# Swapping side chains in an antibody against a Streptomyces ANTAR protein

A tryptophan near the end of a helix marks this site on an ANTAR domain-containing protein from an unclassified Streptomyces. Around it lie leucines, two acidic side chains and a short loop bearing a second tryptophan. The binder is an antibody Fv.

Target sequence: MSEDHDLVEKITALHEEVARLRLAVASDAVVDQAIGVVITLGTLRPEEGWEVLQAVARQTGTKLLDVADHLVRWAHSGWLPDTLEQALDAALTRDAR

Starting design: VH: EVQLQESGPGLVKPSETLSLTCTVSGFKVMFHPVSWVRQPPGKGLEWLGVMRVLNIVNYNSVFKSRLTISKDNSKNQVSLKLSSVTAADTAVYYCARDGREGIPFDYWGQGTLVTVSS VL: DIVLTQSPDSLAVSLGERATINCRASESLYRDGYDSLHWFQQKPGQPPKLLIYRASTRASGIPDRFSGSGSRTDFTLTISSLQAEDVAVYYCHQDNNYLSTFGGGTKVEIK

Predicted structure:
């Protein structure tokens, strides 16, 4: 009884940890995909693409992951919120200086 | 203010290449897809192709073997080349902004007539 | 390629009466929660103008008398009370996967 209850709690905790780790891996992948979009768009090195992505998030007050998600979806859909587009354009133009 | 303007020769000889340029203001072609659409006199609309973001191009399969769409981000221009033209290619040619996902062709150029004649 | 078939080819309607235009797609246009079917109006000498997108959503500035309905393969544009300025050719359009096609058009005239 008590030992079976302890095992169920441990299994549940492990499932929750696996779920958290899977979300972390998925989040990193989305950010990496967005860097790929940015470096392709601006003909940039990966570290420059990372800096642009961070600048867009900072300039718009948008979470980095949300910016990344928008950019990855934009690569397919062709649509990006105007505020993100403006920040991205500004960041890419600054690098061209 | 969003504007698209088509330009190019109004007269092209059979078997030659039709070349058109869409010059855009009010948005950047780097960030927005642009399609080419034509309309033969008295007939319906024909989609030719789209220049997507990241330089991905999709073509109408009927025209794919003769059609090239390109862009120049620094000039904010999208170009169309149609090779080996015949009288059937006489049409008004439009460029149009392919807008947000699910909101197509929200802005159009005024169109330019291209006549294919000897 | 997705074929769009419009009917009728032409339509004469009295001022203030209802005009109905049909568009049939050769395969379902429903994907990811919406139908990629759109309606355009074209007046003589002008480029087309977006009326309805995603089957039923009115574009900005389009009067309430224009409505779109239908799903998957069968779609309808309705003008509830025809006005003189609505004399035009109407086209349905689909853009699944950025491979666009247009219907053949429906000419709407005043009876």
């Amino acid at each position: 009884m008590s030992e079976d209850h302890d095992l169920v709690e441990k299994i549940t905790a492990l499932h929750e940890e696996v779920a958290r780790l899977r979300l972390a891996v998925a989040s990193d992948a989305v950010v990496d995909q967005a860097i790929g979009v940015v470096i392709t768009l601006g003909t940039l090195r990966p570290e420059e693409g990372w800096e642009v992505l961070q600048a867009v998030a900072r300039q718009t007050g948008t979470k980095l992951l949300d910016v990344a998600d928008h950019l990855v979806r934009w690569a397919h859909s062709g649509w990006l919120p105007d505020t993100l587009e403006q920040a991205l354009d500004a960041a890419l133009t600054r690098d061209a200086r | 203010e969003v504007q698209l303007q088509e330009s190019g020769p109004g007269l092209v000889k059979p078997s030659e290449t039709l070349s058109l340029t869409c010059t855009v203001s009010g948005f950047k072609v780097m960030f927005h897809p642009v399609s080419w659409v034509r309309q033969p006199p008295g007939k319906g609309l024909e989609w030719l192709g789209v220049m997507r973001v990241l330089n991905i191009v999709n073509y109408n399969s009927v025209f794919k073997s003769r059609l090239t769409i390109s862009k120049d981000n620094s000039k904010n221009q999208v170009s169309l080349k149609l090779s080996s033209v015949t009288a059937a290619d006489t049409a008004v040619y439009y460029c149009a902004r392919d807008g947000r996902e699910g909101i197509p062709f929200d802005y159009w150029g005024q169109g330019t007539l291209v006549t294919v004649s000897s | 390629d997705i074929v769009l078939t419009q009917s009728p080819d032409s339509l004469a309607v009295s001022l203030g009466e209802r005009a109905t235009i049909n568009c049939r797609a050769s395969e379902s246009l429903y994907r990811d929660g919406y139908d990629s079917l759109h309606w355009f109006q074209q007046k003589p000498g002008q480029p087309p103008k977006l009326l309805i997108y995603r089957a039923s959503t009115r574009a900005s500035g389009i009067p309430d008398r224009f409505s779109g309905s239908g799903s998957r393969t069968d779609f309808t544009l309705t003008i509830s009370s025809l006005q003189a300025e609505d004399v035009a050719v109407y086209y349905c359009h689909q853009d699944n996967n950025y491979l666009s096609t247009f219907g053949g058009g429906t000419k709407v005239e005043i009876k």

Numbering runs sequentially along each chain. Binder residues are labelled heavy or light, and unlabelled residues belong to the target. Every structure and binding outcome here is computed, with nothing measured.

At the start, heavy F31 in CDR-H1 sits against that first tryptophan, W74, along with L41, E85, L88 and D89. CDR-H2 covers neighbouring helical surface, while CDR-H3 reaches S77 and W79.

## Variant 1

The predicted outcome of heavy F31Y/P33S/G99A is a gain in binding over the start. Heavy Y31 keeps the phenylalanine's contacts and adds a hydrogen bond to D89, whose carboxylate suits a hydroxyl donor. Heavy S33 touches G78 more lightly than proline does, and heavy A99 just reaches W79. The new bond plausibly helps, though no swap is tested alone. All three carry forward.

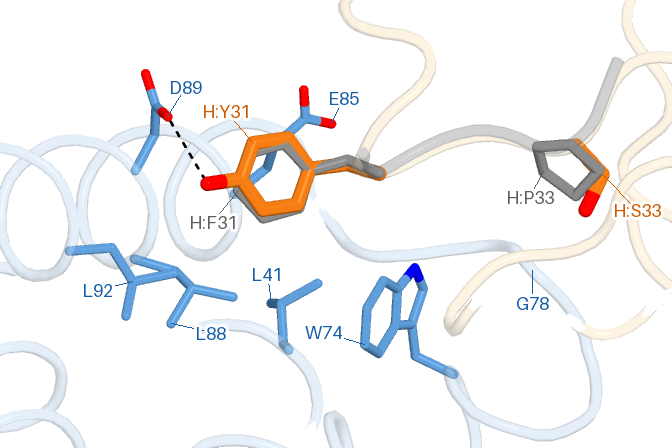
Heavy F31Y/P33S near W74, G78 and D89, with old side chains gray, new ones orange and target residues blue. Here and below, any dashes link polar atoms that lie close in one sampled model; the text follows the consensus of the predictions, so the two can differ.

## Variant 2

Per the model, heavy R52P/L54I with light Y98V probably impairs recognition severely against the best design so far. Heavy R52 and light Y98 both hydrogen-bond to H76, which neither replacement side chain can do. Heavy I54 keeps only T40, giving up leucine's contacts with L41, W74 and A75.

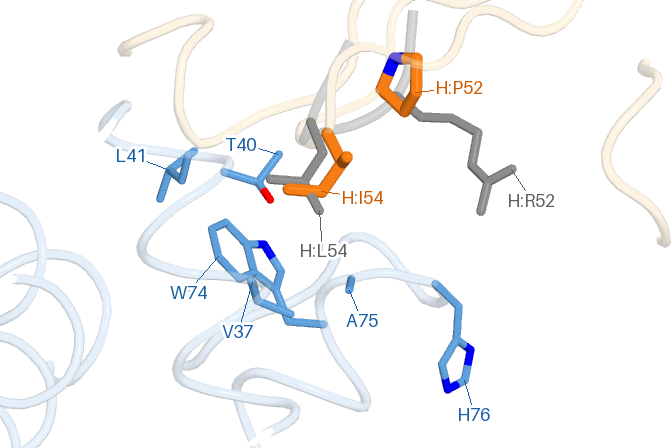
Heavy R52P/L54I beside T40, L41 and H76.

## Variant 3

Heavy M30I/G102W with light Y98F is predicted to strengthen binding. Heavy W102 in CDR-H3 lays a broad ring against W79, where glycine makes no lasting contact, and heavy A99 settles there too. Heavy I30 keeps L41. Light F98 loses H76, while heavy E101 now rests on it. Covering W79 may explain the gain, and the three swaps together enter the best design so far.

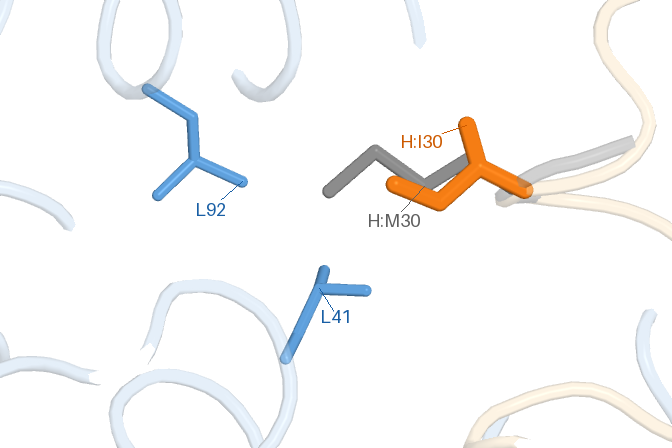
Heavy M30I beside L41 and L92.

## Variant 4

After heavy I30M/Y31F/R100N, the binder is expected to bind about as before. Heavy M30 still meets L41, and heavy F31 trades the D89 hydrogen bond for contact with L92, suggesting that bond is dispensable here. Heavy N100 keeps the link to S77, which needs only backbone atoms. These swaps are not adopted.

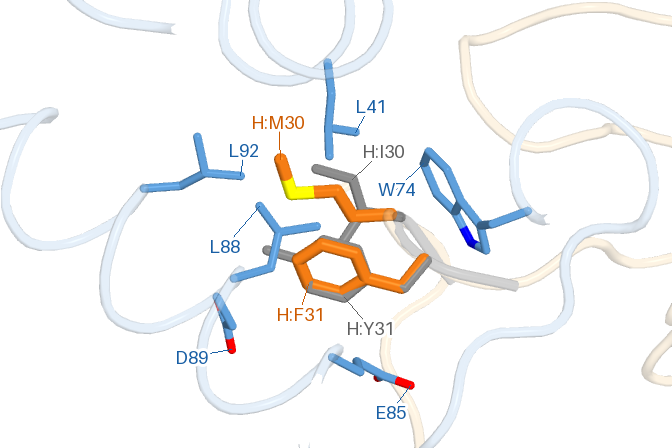
Heavy I30M/Y31F among L41, D89 and L92.

## Variant 5

The computed outcome of heavy I30Y/Y31V/R52L is a large loss of binding. The binder cannot be placed reliably, so only the old contacts offer clues. Valine is probably too short to span L41 and L88 as heavy Y31 does, and leucine lacks the donors that heavy R52 offers H76.

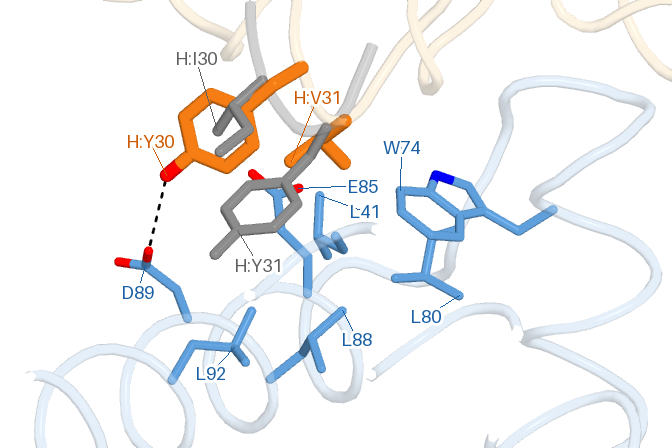
Heavy I30Y/Y31V near L41, W74 and L88.

## Variant 6

Per the model, heavy I30T/Y31D/I103L probably impairs recognition greatly, leaving no trustworthy arrangement. Aspartate would replace the ring of heavy Y31 with a negative charge near E85 and D89. Heavy T30 offers L41 less nonpolar surface, while heavy I103 only grazes W79 to begin with.

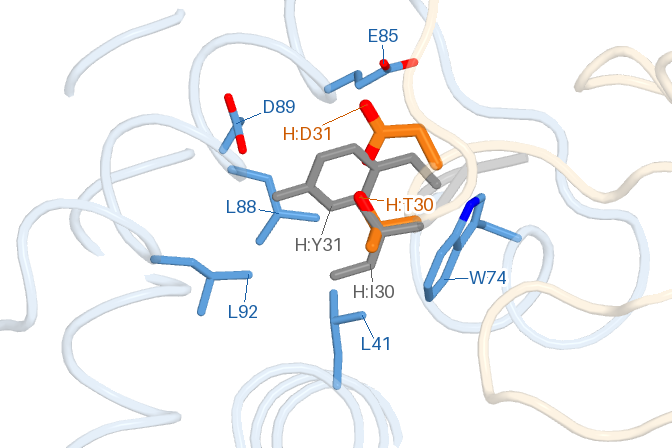
Heavy I30T/Y31D laid onto the earlier design's pose, near L41, E85 and D89.

## Variant 7

Heavy H32W/D98T/W102N sharply weakens predicted binding. The binder shifts, and heavy W32 hydrogen-bonds to E85 without histidine's close fit. Heavy T98 loses a faint touch on S77, and heavy N102 and heavy A99 both let go of W79. Heavy R100 and heavy E101 pick up that tryptophan, apparently without compensating.

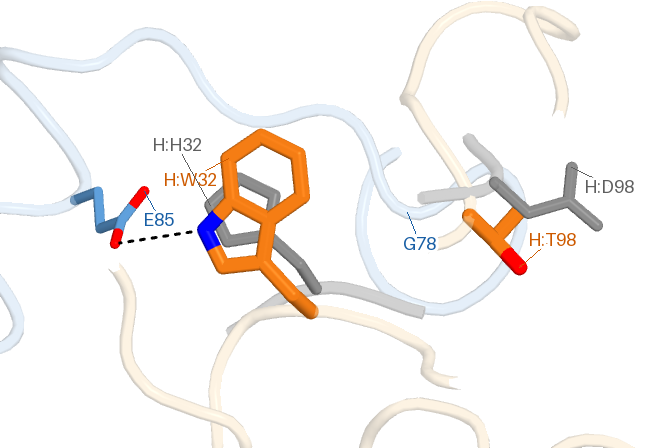
Heavy H32W/D98T with G78 and E85.

## Variant 8

After heavy I30Y/S33H/V53I, the modelled binder likely binds far more loosely. Heavy Y30 and heavy H33 add hydrogen bonds to the target backbone, but CDR-H2 suffers: heavy I53 loses G78, heavy R52 its bond to the H76 backbone, and heavy L54 both W74 and A75. New hydrogen bonds need not improve an interface.

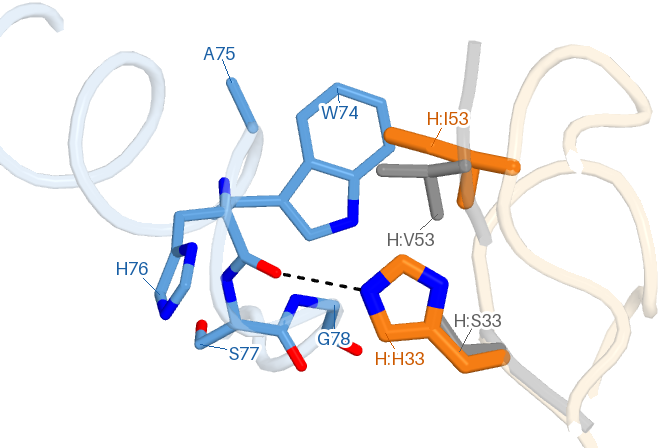
Heavy S33H/V53I along W74 through G78.

## Variant 9

The predicted outcome of heavy Y31R/L54F/E101H is a large loss of binding, with no dependable pose. Arginine might suit E85 and D89, but it poorly replaces a ring between leucines. Heavy F54 may crowd the patch around T40 and A75, and heavy H101 may not reproduce glutamate's bond to H76.

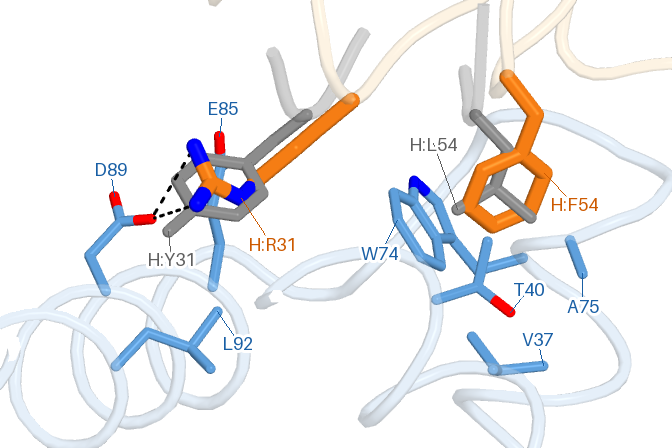
Heavy Y31R/L54F near T40, W74, E85 and D89.

## Variant 10

Per the model, heavy Y31E/R52K/R100L probably damages recognition badly, and placement becomes uncertain. Heavy E31 would face like charges at E85 and D89. Heavy K52 stays positive but lacks arginine's branched array of donors for H76. Heavy R100 binds S77 through its backbone, so replacing it is less obviously costly.

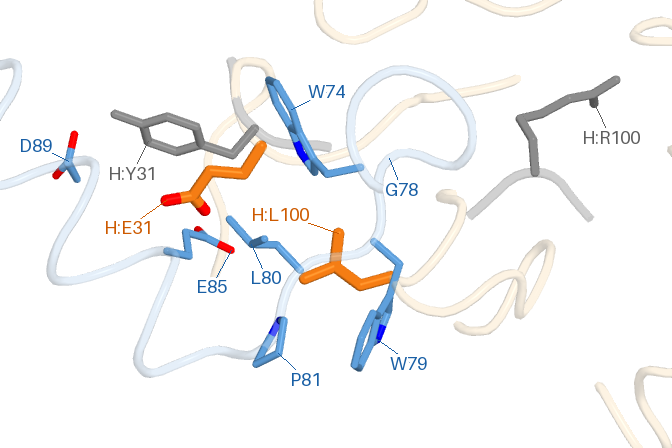
Heavy Y31E/R100L superimposed on the earlier design's pose, near W79, E85 and D89.

## Variant 11

Heavy S33G/D98E/E101A is computed to weaken binding greatly, with no convincing complex. Alanine removes the carboxylate that heavy E101 presents to H76. Heavy S33 and heavy D98 only brush the target, so contacts say little about their part.

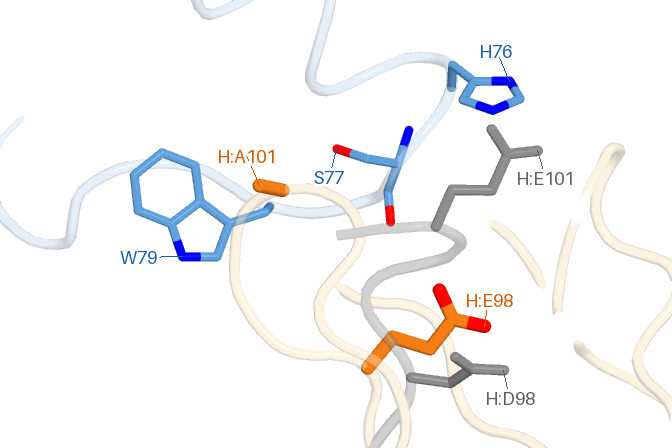
Heavy D98E/E101A laid onto the earlier design's pose, near H76, S77 and W79.

## Variant 12

After heavy Y31H/E101F with light R31F, the binder is expected to bind much more loosely, and its position is unresolved. Heavy H31 is smaller and more polar than tyrosine, perhaps a poor match for L41 and L88. The heavy F101 side chain cannot hydrogen-bond to H76, a residue light R31 only skims.

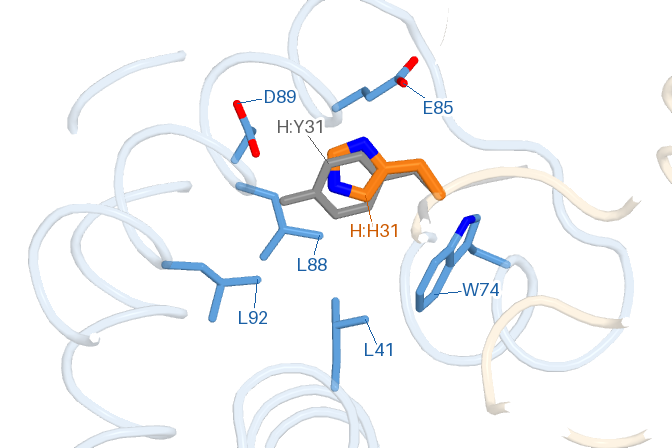
Heavy Y31H among L41, W74, L88 and D89.

## Variant 13

The modelled outcome of heavy R52Y/V53K with light R31Q is a large loss of binding. No reliable pose emerges. Heavy K53 would bring charge to valine's nonpolar seat on W74 and A75, and heavy Y52 probably cannot copy arginine's bonds to H76. Light R31 has little contact to lose.

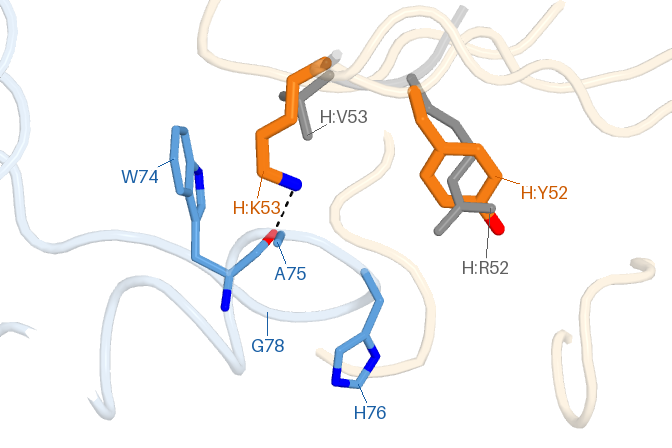
Heavy R52Y/V53K beside W74, A75 and H76.

## Variant 14

Per the model, heavy I30M/L54Y/A99T probably impairs recognition severely, leaving the docking in doubt. Heavy M30 is tolerated in variant 4, so suspicion falls elsewhere. Heavy Y54 may be too bulky for leucine's place by T40 and A75, and heavy T99 may crowd W79.

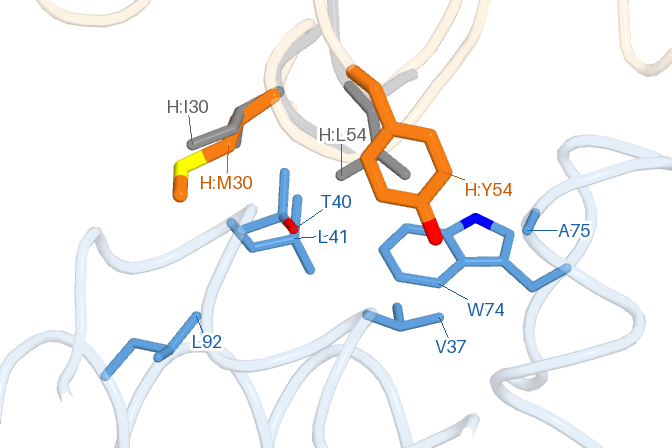
Heavy I30M/L54Y near T40, L41 and A75.

## Variant 15

Heavy Y31F/R100N/W102Y leaves predicted binding essentially unchanged. Heavy F31 and heavy N100 behave as in variant 4. Heavy Y102 still lies against W79, although heavy A99 slips away, so a smaller aromatic ring seems adequate. The best design so far stands.

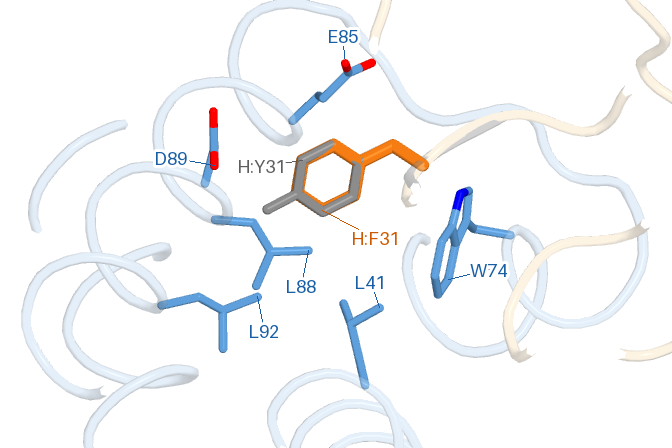
Heavy Y31F among L41, L88, D89 and L92.

## Variant 16

After heavy Y31K/V53P/I103N, the binder is predicted to bind far more loosely and cannot be docked with confidence. Lysine takes the ring away from L41 and L88, and proline may distort CDR-H2 beside W74. Heavy I103 scarcely meets W79, so any effect there may be indirect.

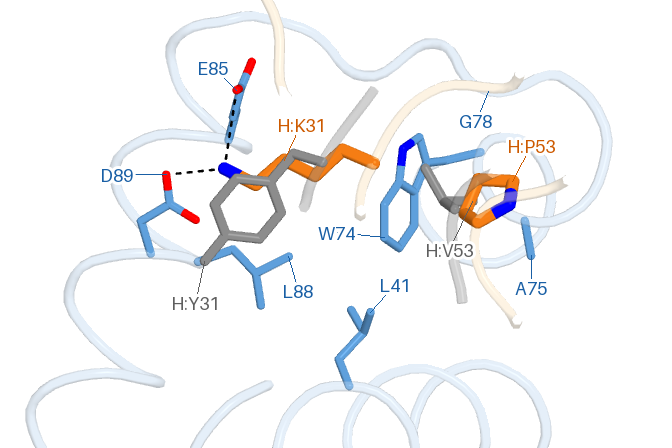
Heavy Y31K/V53P near L41, W74 and A75.

## Variant 17

The computed outcome of heavy H32T/S33V/R100K is a large loss of binding. Heavy T32 gives up histidine's hold on E85, and heavy V33 only grazes G78. Heavy K100 exchanges the S77 backbone bond for salt bridges to D82 and E85. These apparently cannot offset the losses, which extend to contacts on W74, H76 and W79.

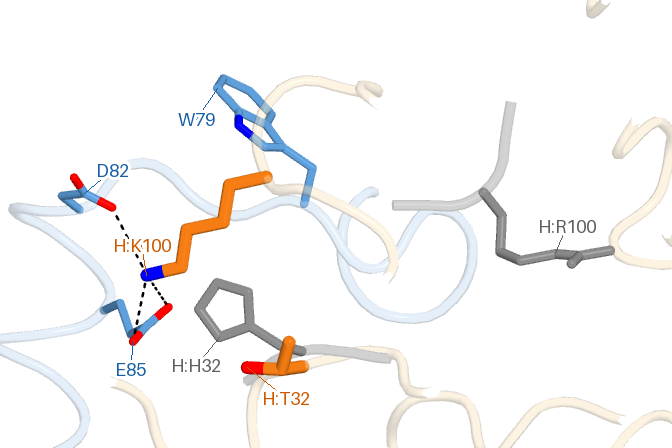
Heavy H32T/R100K near W79, D82 and E85, with the old binder laid onto the new pose.

## Variant 18

Per the model, heavy S33L/R52N/V53I probably impairs recognition. Heavy L33 gains firmer contact with S77 and G78, and heavy I53 keeps valine's partners. However, heavy N52 loses the bonds to H76, presumably because it is too short, and heavy L54 leaves L41 and W74.

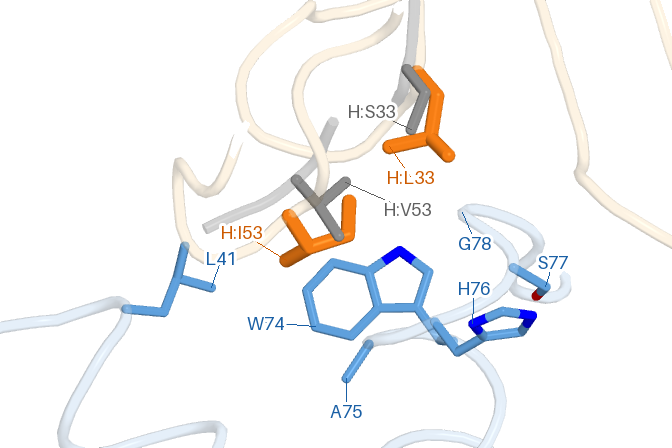
Heavy S33L/V53I beside W74, S77 and G78.

## What this target wants

The best design overall is variant 3, carrying heavy M30I/F31Y/P33S/G99A/G102W and light Y98F. It is predicted to bind far better than the start, through a confidently modelled interface.

Final design: VH: EVQLQESGPGLVKPSETLSLTCTVSGFKVIYHSVSWVRQPPGKGLEWLGVMRVLNIVNYNSVFKSRLTISKDNSKNQVSLKLSSVTAADTAVYYCARDAREWIPFDYWGQGTLVTVSS VL: DIVLTQSPDSLAVSLGERATINCRASESLYRDGYDSLHWFQQKPGQPPKLLIYRASTRASGIPDRFSGSGSRTDFTLTISSLQAEDVAVYYCHQDNNFLSTFGGGTKVEIK

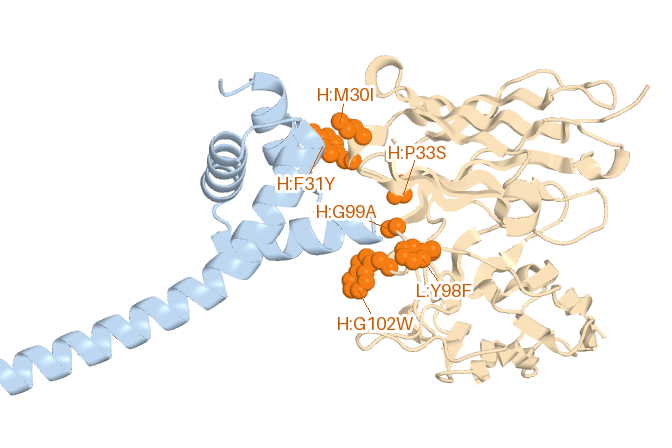
The final complex, with the target pale blue, the binder pale orange and side chains that differ from the start as orange spheres.

Because the swaps come in groups, each position's preference is an inference. In CDR-H1, the predictions favor tyrosine or phenylalanine at heavy 31, lying between L41 and L88, with isoleucine or methionine at heavy 30. Heavy H32 and heavy K28 serve the acidic rim, through a hydrogen bond to E85 and a salt bridge to D89.

In CDR-H2, they favor arginine at heavy 52 to reach H76, and compact nonpolar side chains, heavy V53 and heavy L54, against W74 and A75. In CDR-H3, they favor tryptophan or tyrosine at heavy 102 and alanine at heavy 99 near W79, with heavy E101 bonding to H76. Heavy 100 binds through its backbone and accepts arginine or asparagine.

The predictions argue against small or charged residues at heavy 31, aromatic bulk at heavy 54, replacing heavy R52, and buying new polar contacts at the cost of the existing fit around W74, H76 and W79.